Designing a minibinder against ribose-5-phosphate isomerase B

The target was ribose-5-phosphate isomerase B from Planctomycetota: MRISLGSDHRGVQIKARLIQSLTANSYEILDEGTFNDSSVDYPDFAEVVARRVSDGQADRGILICGTGIGMAITANKFAGVRAAPCYDEVMVEMSRRHNDVNVLCLPGDLIGERSIDDLVLRWLQTEFDGGRHAERIAKIEKIEKENVNGPNCHSNNRAAGHTTAADSQAS

The starting design was a helical minibinder of 83 residues: MEAKIRRLKELLAKAREEFENDDDPDNMPLEAAIVYIDRSIHFLSRGDDELFRNIRVKIRAHYERNGSQLPKHAREGLEVLLQ

Predicted structure:
Amino acid sequence: MRISLGSDHRGVQIKARLIQSLTANSYEILDEGTFNDSSVDYPDFAEVVARRVSDGQADRGILICGTGIGMAITANKFAGVRAAPCYDEVMVEMSRRHNDVNVLCLPGDLIGERSIDDLVLRWLQTEFDGGRHAERIAKIEKIEKENVNGPNCHSNNRAAGHTTAADSQAS
Amino acid sequence: MEAKIRRLKELLAKAREEFENDDDPDNMPLEAAIVYIDRSIHFLSRGDDELFRNIRVKIRAHYERNGSQLPKHAREGLEVLLQ
């Protein structure tokens, strides 16, 4: 399992400790930074991690910052990413079992580093339950597709001809 | 400690049966109680006093909010952890 891992400047030591723990458990780590205590903007690291997961370059993403909320918002802008801030054991397990969360956002300023280590390992070890939860995920995926290509939604460009070669009156 | 862990493991197994037999497959208070019992057994078995103290705070809040709604064995599992 390949894991893309990022943090803000306050999370550098937490990330370093976590990498040691995860490497000892045979996980493959992509350390996306930050690497020192110079101040950084959390959306920049959330973007790198989310892109790795969205593009299939990593199986999981882990983001460590203040509350985790802003990084989750940023990561969820990427297709196929399901990011969640998780603060405790119940949230971590249910994020995997019920929601197939693939990007975990941890509040590095609000919980202790031993709790972070335990939560991450539990999250990585928890499998998706499937069944009715897979049906619910399919509904989320449908919403995502419709909002990217919906009647009133502009993709990166307004398609003006050459992107729909056959005009089948599908509008 | 060993007797307490053995009792908690028995209560955990029964609480999982209570969840499997529950009419609401989305009974989150019951699922949360099961997670709390399971992780507490893990921390206690390893002698991880810090993580057990931390989760116990959450267990107390959960019990106070939801304890009367939990089935017998799930509720008892939390009660053992709070003693």
């Amino acid at each position: 399992m390949r894991i893309s891992l990022g943090s803000d400047h306050r999370g550098v030591q937490i990330k370093a400790r976590l990498i040691q723990s995860l490497t000892a458990n045979s996980y493959e780590i992509l350390d996306e930074g930050t690497f020192n205590d110079s101040s950084v903007d959390y959306p920049d690291f959330a973007e790198v991690v989310a892109r790795r997961v969205s593009d299939g370059q990593a199986d999981r993403g882990i983001l460590i910052c203040g509350t985790g909320i802003g990084m989750a918002i940023t990561a969820n802008k990427f297709a196929g990413v399901r990011a969640a801030p998780c603060y405790d054991e119940v949230m971590v397990e249910m994020s995997r079992r019920h929601n197939d969360v693939n990007v975990l956002c941890l509040p590095g300023d609000l919980i202790g580093e031993r709790s972070i280590d335990d939560l991450v390992l539990r999250w990585l070890q928890t499998e998706f339950d499937g069944g009715r939860h897979a049906e619910r995920i399919a509904k989320i995926e449908k919403i995502e597709k419709e909002n990217v290509n919906g009647p009133n939604c502009h993709s990166n460009n307004r398609a003006a001809g050459h992107t729909t070669a056959a005009d089948s009156q599908a509008s | 400690m060993e007797a307490k862990i053995r009792r908690l493991k028995e209560l955990l197994a029964k609480a999982r049966e209570e969840f499997e037999n529950d009419d609401d497959p989305d009974n989150m208070p019951l699922e949360a109680a099961i997670v709390y019992i399971d992780r507490s057994i893990h921390f206690l078995s390893r002698g991880d006093d810090e993580l057990f103290r931390n989760i116990r705070v959450k267990i107390r809040a959960h019990y106070e909010r939801n304890g009367s709604q939990l089935p017998k064995h799930a509720r008892e599992g939390l009660e053992v952890l709070l003693q």

The site was largely helical and highly charged. The target's Val90 and Met94 formed a small hydrophobic patch beside the acidic Asp88, Glu89 and Glu93, with Arg97 and His98 further along. A second stretch presented Arg114, Ser115, Asp118, Leu119 and Arg122, and a third offered Arg132 and Arg136. The binder laid its second helix across the patch, supported by its third helix and the flanking loops.

All mutations below were made in the binder, and every residue numbered 88 or higher belongs to the target. Nothing here was measured, since the structures and the outcomes alike are computed predictions.

Trial 1 introduced Lys14Leu/Ala32Val/Asn54Glu/Ala61Gly and underperformed the starting design in silico. Only Ala32 had been properly in the interface, resting against the target's Val90. Asn54 had grazed Ser115, while Lys14 and Ala61 had no lasting partner. The variant could not be placed reliably on the target, so its contacts offered no explanation, although a glycine within helix 3 may have loosened the fold.

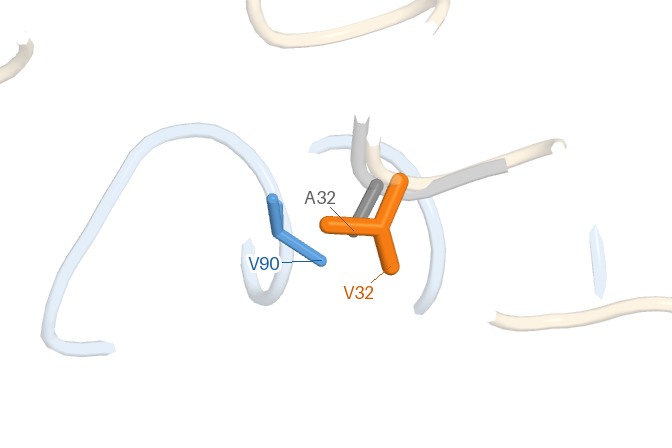
Ala32Val beside the target's Val90, with the old side chain in gray, the new one in orange and the target in blue. Only one of the repeated predictions is pictured each time, with dashes for its possible hydrogen bonds; the text counts only contacts that most of the models share.

Trial 2, Glu31Arg/Phe43Tyr/Leu51His/Lys58Arg, was predicted to impair binding severely. Glu31 had formed a salt bridge with the target's Arg97 and a hydrogen bond with His98, so arginine there plausibly turned attraction into repulsion. Phe43 and Leu51 had both leaned on Asp118, and Lys58 had paired with Glu89. No dependable model of the complex emerged to separate these effects, and the starting design remained the running best.

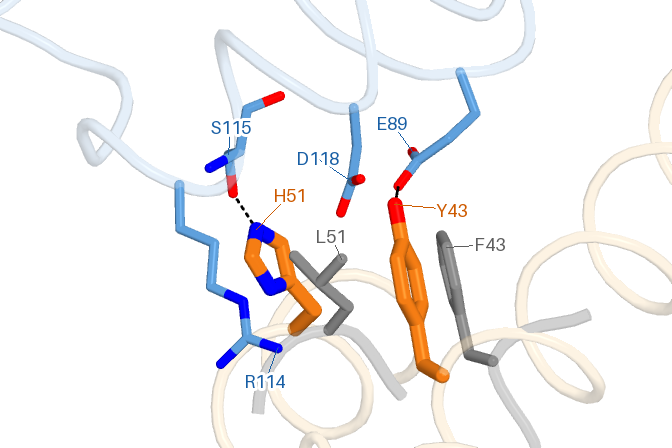
Leu51His and Phe43Tyr with the target's Glu89, Arg114, Ser115 and Asp118.

Trial 3 made the single mutation Arg39Trp, which outperformed the starting design in silico. In the middle of helix 2, Arg39 had bridged to the target's Asp118, but at the price of lying near the equally positive Arg122. Tryptophan lay against Glu89, Asp118, Leu119 and Arg122, and donated a hydrogen bond to Glu93. The indole probably suited this spot because it could cover a leucine and the aliphatic parts of charged side chains, while also ending the repulsion. The binder's Arg46 took over the salt bridge to Asp118, though Phe43 and Leu51 gave up some contact. This design became the running best.

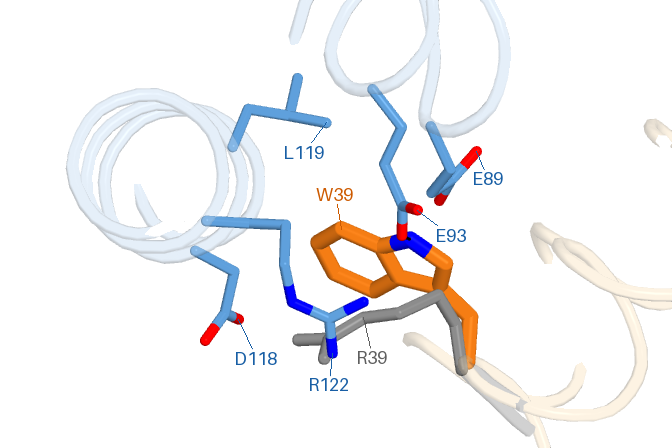
Arg39Trp among the target's Glu89, Glu93, Asp118, Leu119 and Arg122.

In trial 4, Tyr36Met/Arg46Tyr/Asp48Asn/Ile55His was predicted to impair binding and was dropped. Methionine preserved the contact with the target's Val90, and His55 stayed against Glu89 and even added a hydrogen bond to it. However, the salt bridges from Arg46 to Asp118 and from Asp48 to Arg114 disappeared, and neither neutral replacement found a steady partner. Those losses may have outweighed the new bond.

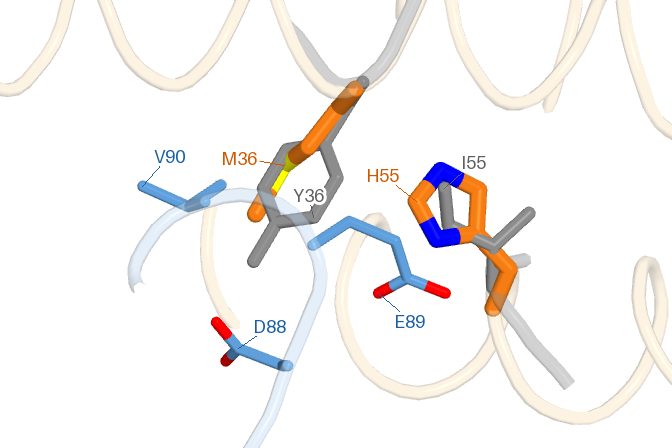
Tyr36Met and Ile55His near the target's Asp88, Glu89 and Val90.

Trial 5 combined Val35His/Trp39Arg/Lys58Arg and underperformed the running best by a wide margin in silico. It gave no trustworthy binding mode. Removing the tryptophan undid the earlier gain, and histidine may have been too bulky or polar for the place where Val35 had nestled among the target's Glu89, Val90 and Glu93. The contribution of Lys58Arg could not be separated.

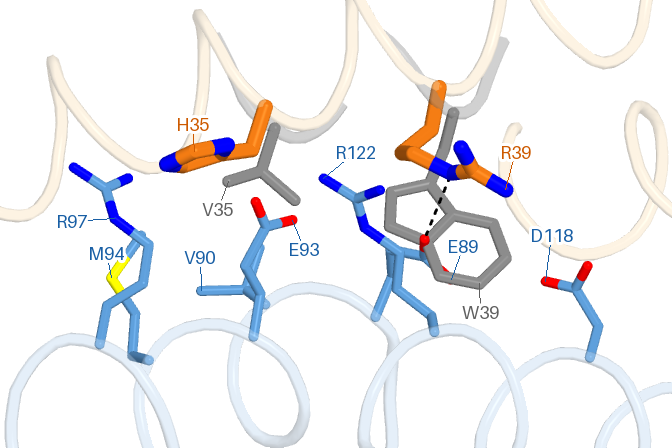
Trp39Arg and Val35His with target residues including Glu89, Val90, Glu93, Asp118 and Arg122.

For trial 6, Asp38Tyr/Arg46Glu/Leu51Phe/Lys58Tyr, the prediction was greatly impaired binding. The mutations removed the charges that had paired Asp38 with the target's Arg122 and Lys58 with Glu89, put an acid where Arg46 had met Asp118, and enlarged the side chain next to Ser115. Lost charge complementarity was a reasonable suspect, but the modelled complex was too uncertain to confirm it.

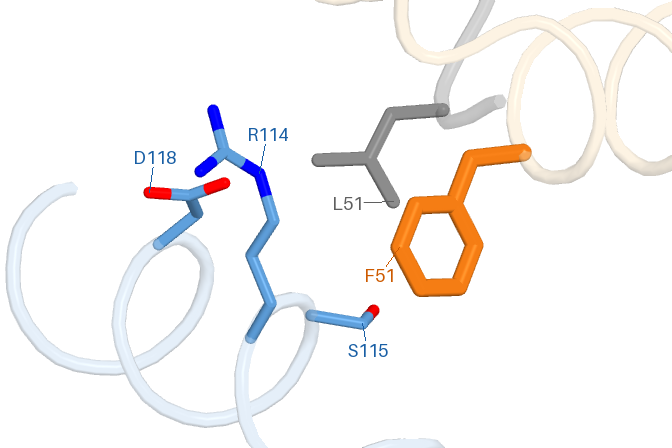
Leu51Phe beside the target's Arg114, Ser115 and Asp118.

Trial 7 tested Glu31Gln/Val35Trp/Asp48Gln, which underperformed badly in silico. The binder again found no well-defined position. Glutamine can form hydrogen bonds, but it could not reproduce the salt bridges that Glu31 and Asp48 had made with the target's Arg97 and Arg114. Tryptophan at position 35, like histidine before it, may also have crowded the surface around Val90.

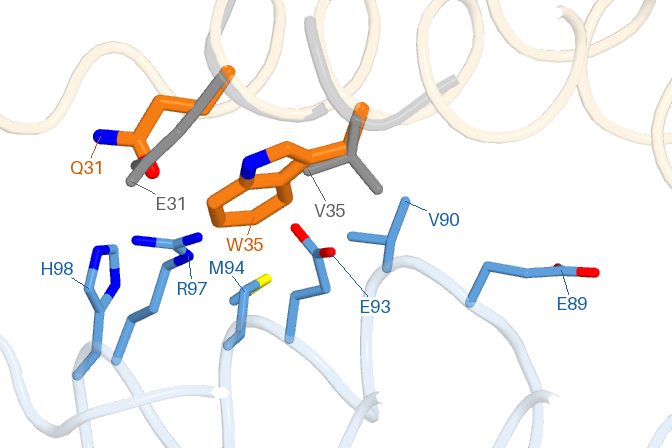
Val35Trp and Glu31Gln with the target's Glu89, Val90, Glu93, Met94, Arg97 and His98.

Trial 8, Pro25Asp/Met28Trp/Leu51Ile, was predicted to impair binding. Aspartate kept the proline's contact with the target's Arg132, including a hydrogen bond made through the backbone. Ile51 touched Arg114 in place of Ser115, and Phe43 returned to Asp118. The clearest loss was at position 28, where methionine had lain against the target's Met94 and tryptophan made no lasting contact. A flexible side chain may fit that edge of the patch better than a rigid ring.

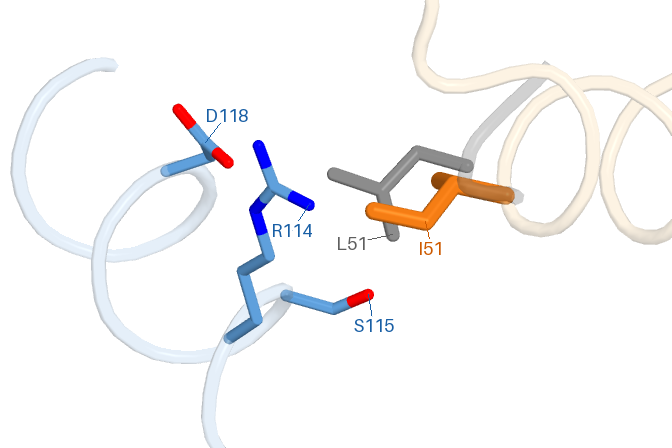
Leu51Ile next to the target's Arg114, Ser115 and Asp118.

In trial 9, Ala32Val/Trp39Arg/Arg46Lys underperformed the running best in silico. Val32 touched the target's Val90 as alanine had. Arg39 recovered its bridge to Asp118 and its awkward proximity to Arg122, while surrendering the tryptophan's contacts with Leu119 and Glu93. Lys46 was left without a partner, and the binder's Met28 and Lys58 drew away from Met94 and Asp88, respectively. Given trial 3, the reversion at position 39 was the likeliest cause.

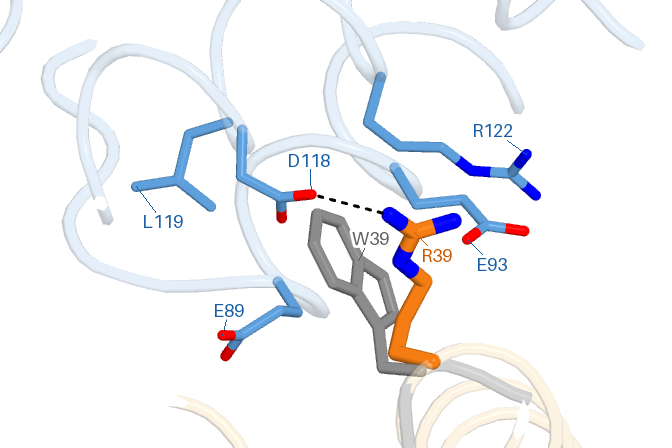
Trp39Arg among the target's Glu89, Glu93, Asp118, Leu119 and Arg122.

Trial 10 made Arg46Lys alone, and predicted binding was essentially unchanged. Lysine maintained the salt bridge to the target's Asp118 and avoided the arginine's close approach to Arg114, without any evident benefit. Either positive side chain appeared to serve, and the running best kept its arginine.

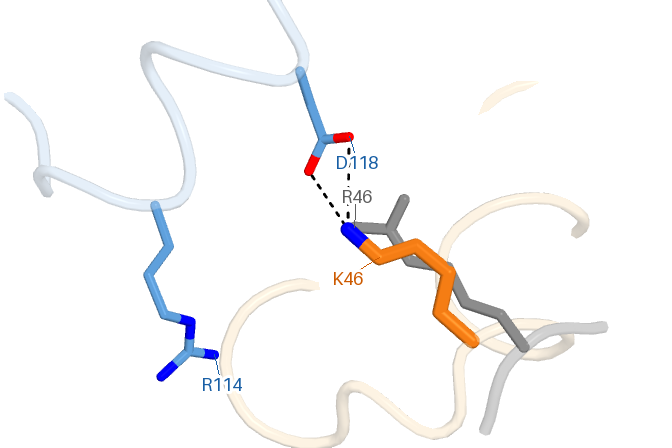
Arg46Lys with the target's Arg114 and Asp118.

Trial 11 brought Ala3Gly/Glu17Gln/Trp39Arg/Arg46Lys and was predicted to impair binding. Positions 3 and 17, in helix 1, had no steady hold on the target before or after. Arg39 once more paired with Asp118 close to Arg122, and Lys46 went unpartnered, suggesting that the two competed for the same acid. Phe43 and Leu51 regained contact with Asp118, while Glu31 slipped off Met94. The missing tryptophan again seemed the best explanation, though an effect on helix 1 could not be excluded.

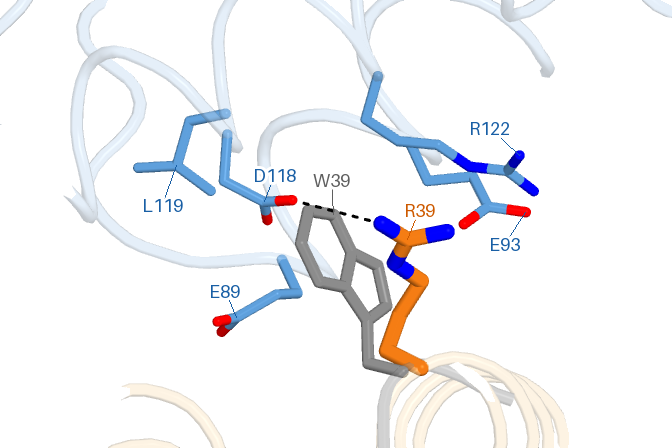
Trp39Arg facing the target's Glu89, Glu93, Asp118, Leu119 and Arg122.

Trial 12, Ala32Lys/Val35Ile/Phe43Tyr/Glu50Leu, outperformed the running best in silico. Phe43 had only brushed the target's Glu89 and Asp118, whereas tyrosine settled against Glu89 and hydrogen-bonded to it, as its added hydroxyl would allow. Ile35 retained Val90 and Glu93 and exchanged Glu89 for Met94, a more hydrophobic neighbour. Lys32 stayed on Val90, presumably through its aliphatic stem. Position 50 had no steady contact in either form, and Lys58 lost touch with Asp88. The tyrosine and isoleucine were plausible contributors, but neither was isolated. All four mutations were carried forward alongside Trp39.

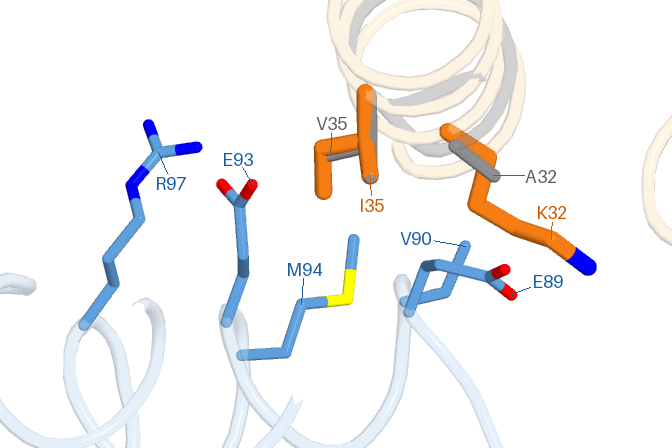
Val35Ile and Ala32Lys against the target's Glu89, Val90, Glu93, Met94 and Arg97.

In trial 13, Asp38Gln/Trp39Met/Leu51Phe was predicted to impair binding drastically. There was no reliable complex to inspect. Glutamine lacked the charge that had tied Asp38 to the target's Arg122, and methionine offered neither the indole's broad face nor its hydrogen bond to Glu93. Leu51Phe had also been part of the large setback in trial 6, so any of these mutations could have contributed.

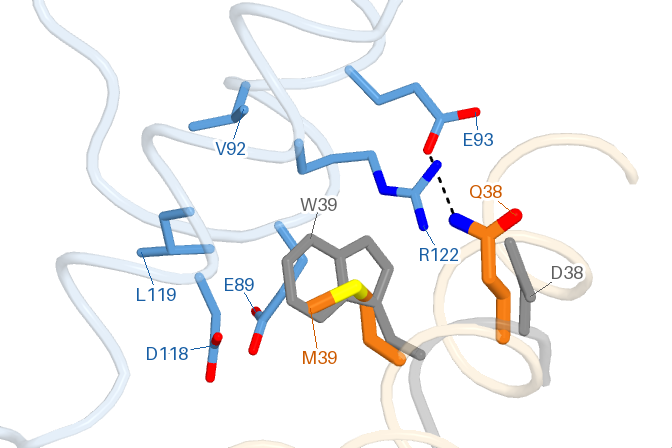
Trp39Met and Asp38Gln with the target's Glu89, Val92, Glu93, Asp118, Leu119 and Arg122.

Trial 14 changed one residue, Tyr43Pro, and underperformed sharply in silico. Both the hydrogen bond and the ring contact with the target's Glu89 vanished, and proline supplied nothing in return. The surroundings rearranged too: Ile55 left Glu89, Ile35 and Tyr36 moved onto it, and Leu51 shifted from Ser115 to Arg114. Proline lacks the backbone amide hydrogen that a helix uses, so the penalty probably reflected distortion of helix 2 as well as the absent tyrosine.

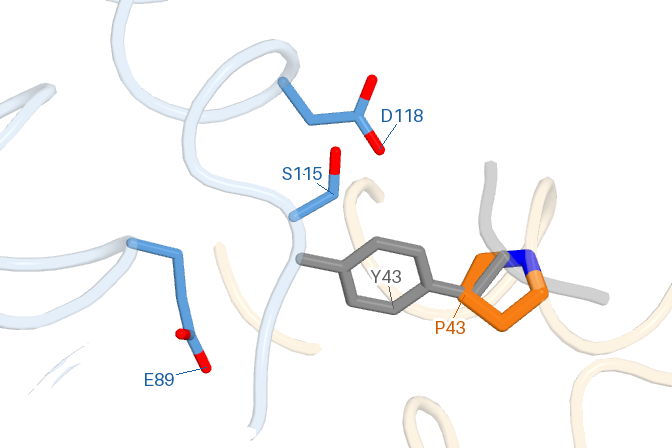
Tyr43Pro near the target's Glu89, Ser115 and Asp118.

Trial 15 introduced Asp26Glu/Glu31Asp/Arg46Lys and was predicted to improve binding. Every charge was conserved. In the loop before helix 2, the longer Glu26 kept the salt bridges to the target's Arg132 and Arg136 and also rested against Arg132. The shorter Asp31 held on to Met94 and the bridge to Arg97, losing the hydrogen bond to His98 but escaping the nearby negative charge of Asp129. Lys46 still paired with Asp118, and Leu51 gained contact with Arg114. Because Arg46Lys alone had been neutral in an earlier design, the adjusted reach of one or both acids probably mattered more. All three mutations joined the running best.

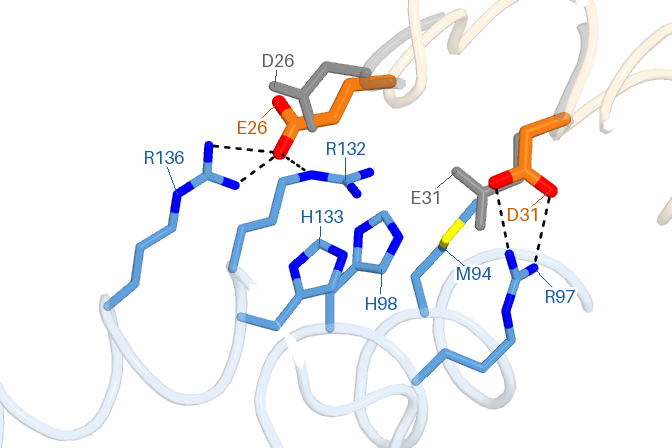
Glu31Asp and Asp26Glu with the target's Met94, Arg97, His98, Arg132, His133 and Arg136.

Trial 16, Phe19Gln, underperformed in silico and was not kept. Both side chains only skimmed the target's Arg97, and the one change elsewhere was a new contact between Ile35 and Glu89. The interface did not explain the result. Perhaps the phenylalanine, in helix 1, helped hold the binder's own helices together.

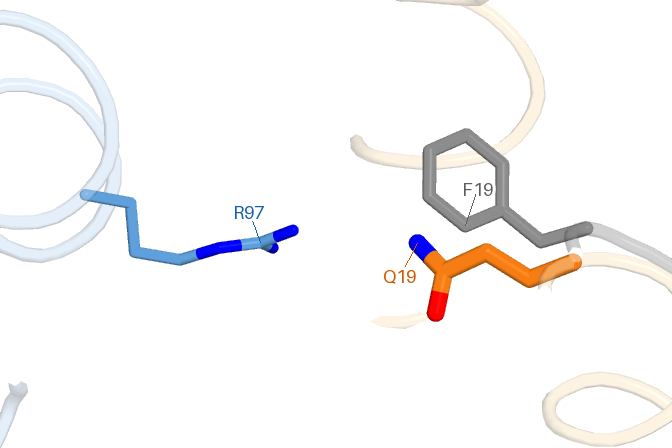
Phe19Gln beside the target's Arg97.

With Ile35Val/Tyr43Pro/Lys58Ser, trial 17 was predicted to impair binding severely. No convincing arrangement of the two proteins was found. Proline at position 43 had already been very costly alone and might have sufficed here. In addition, serine removed the charge that paired with the target's Glu89, and valine shortened the side chain over Val90 and Glu93.

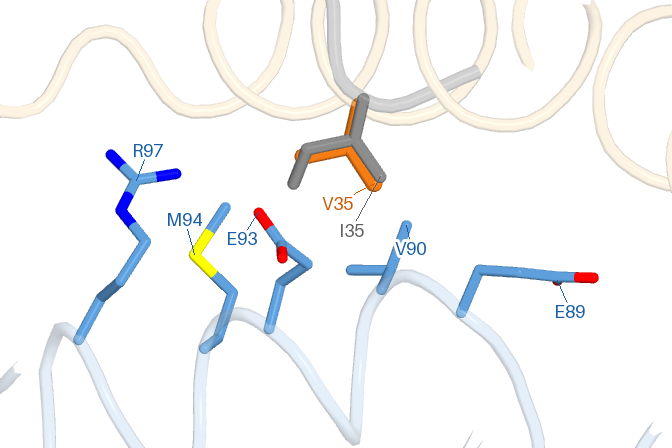
Ile35Val with the target's Glu89, Val90, Glu93, Met94 and Arg97.

Trial 18 tested Tyr36Glu/Leu50Pro/Ile55Val, which underperformed the running best in silico. Tyr36 had covered the target's Val90, Leu50 had by now come to rest on Arg114, and Ile55 had lain against Glu89. Each replacement made only glancing contact with the same partner. Leu51 also lost Arg114, although Tyr43 picked up Asp118. Thinner packing was the likely problem, perhaps compounded by proline near the start of helix 3.

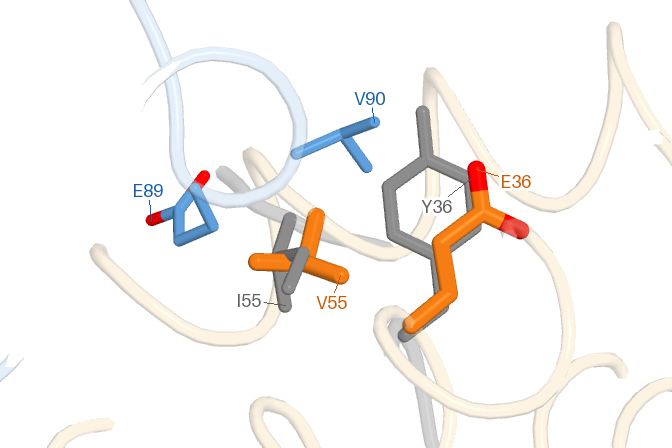
Ile55Val and Tyr36Glu near the target's Glu89 and Val90.

The best design overall came from trial 15 and carried Asp26Glu/Glu31Asp/Ala32Lys/Val35Ile/Arg39Trp/Phe43Tyr/Arg46Lys/Glu50Leu. It far outperformed the starting design in silico, and its interface was modelled with confidence.

Its sequence was: MEAKIRRLKELLAKAREEFENDDDPENMPLDKAIIYIDWSIHYLSKGDDLLFRNIRVKIRAHYERNGSQLPKHAREGLEVLLQ

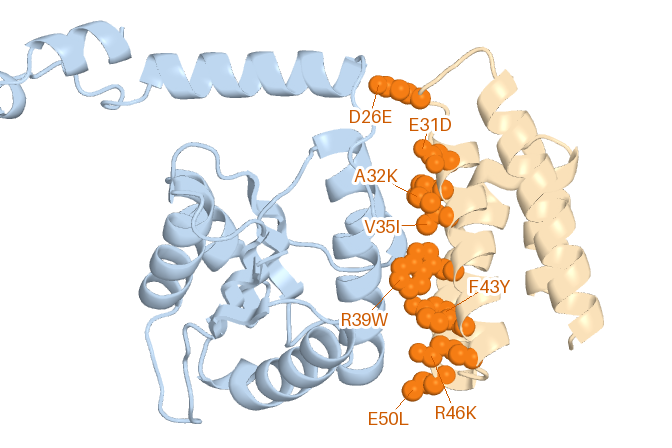
The whole final complex, with the target in pale blue, the binder in pale orange and the side chains that differ from the start as orange spheres.

For this target, the predictions favored an interface built on helix 2, with aromatic side chains that could both cover surface and donate a hydrogen bond. Tryptophan at binder position 39 had the most direct support, reaching the target's Leu119 and bonding to Glu93. Tyrosine at 43 played a similar part at Glu89. The Val90 and Met94 patch was covered by Met28, Lys32, Tyr36 and a medium-sized branched residue at 35, while Leu50, Leu51 and Ile55 added aliphatic packing from helix 3.

Around that core, the predictions favored matched charges. The binder placed acids at 26 for the target's Arg132 and Arg136, at 31 for Arg97, at 38 for Arg122 and at 48 for Arg114. Lysine or arginine at 46 met Asp118, which also accepted a hydrogen bond from His42, and lysine at 58 met Glu89.

The clearest things to avoid, each shown by a single mutation, were arginine at 39, proline at 43 and glutamine in place of Phe19. The predictions also disfavored designs that neutralized or reversed the paired charges, put rings at 35 or 51, replaced Lys58 even with arginine, or thinned the packing at 36, 50 and 55. Those warnings were less certain, because each came from several mutations made together.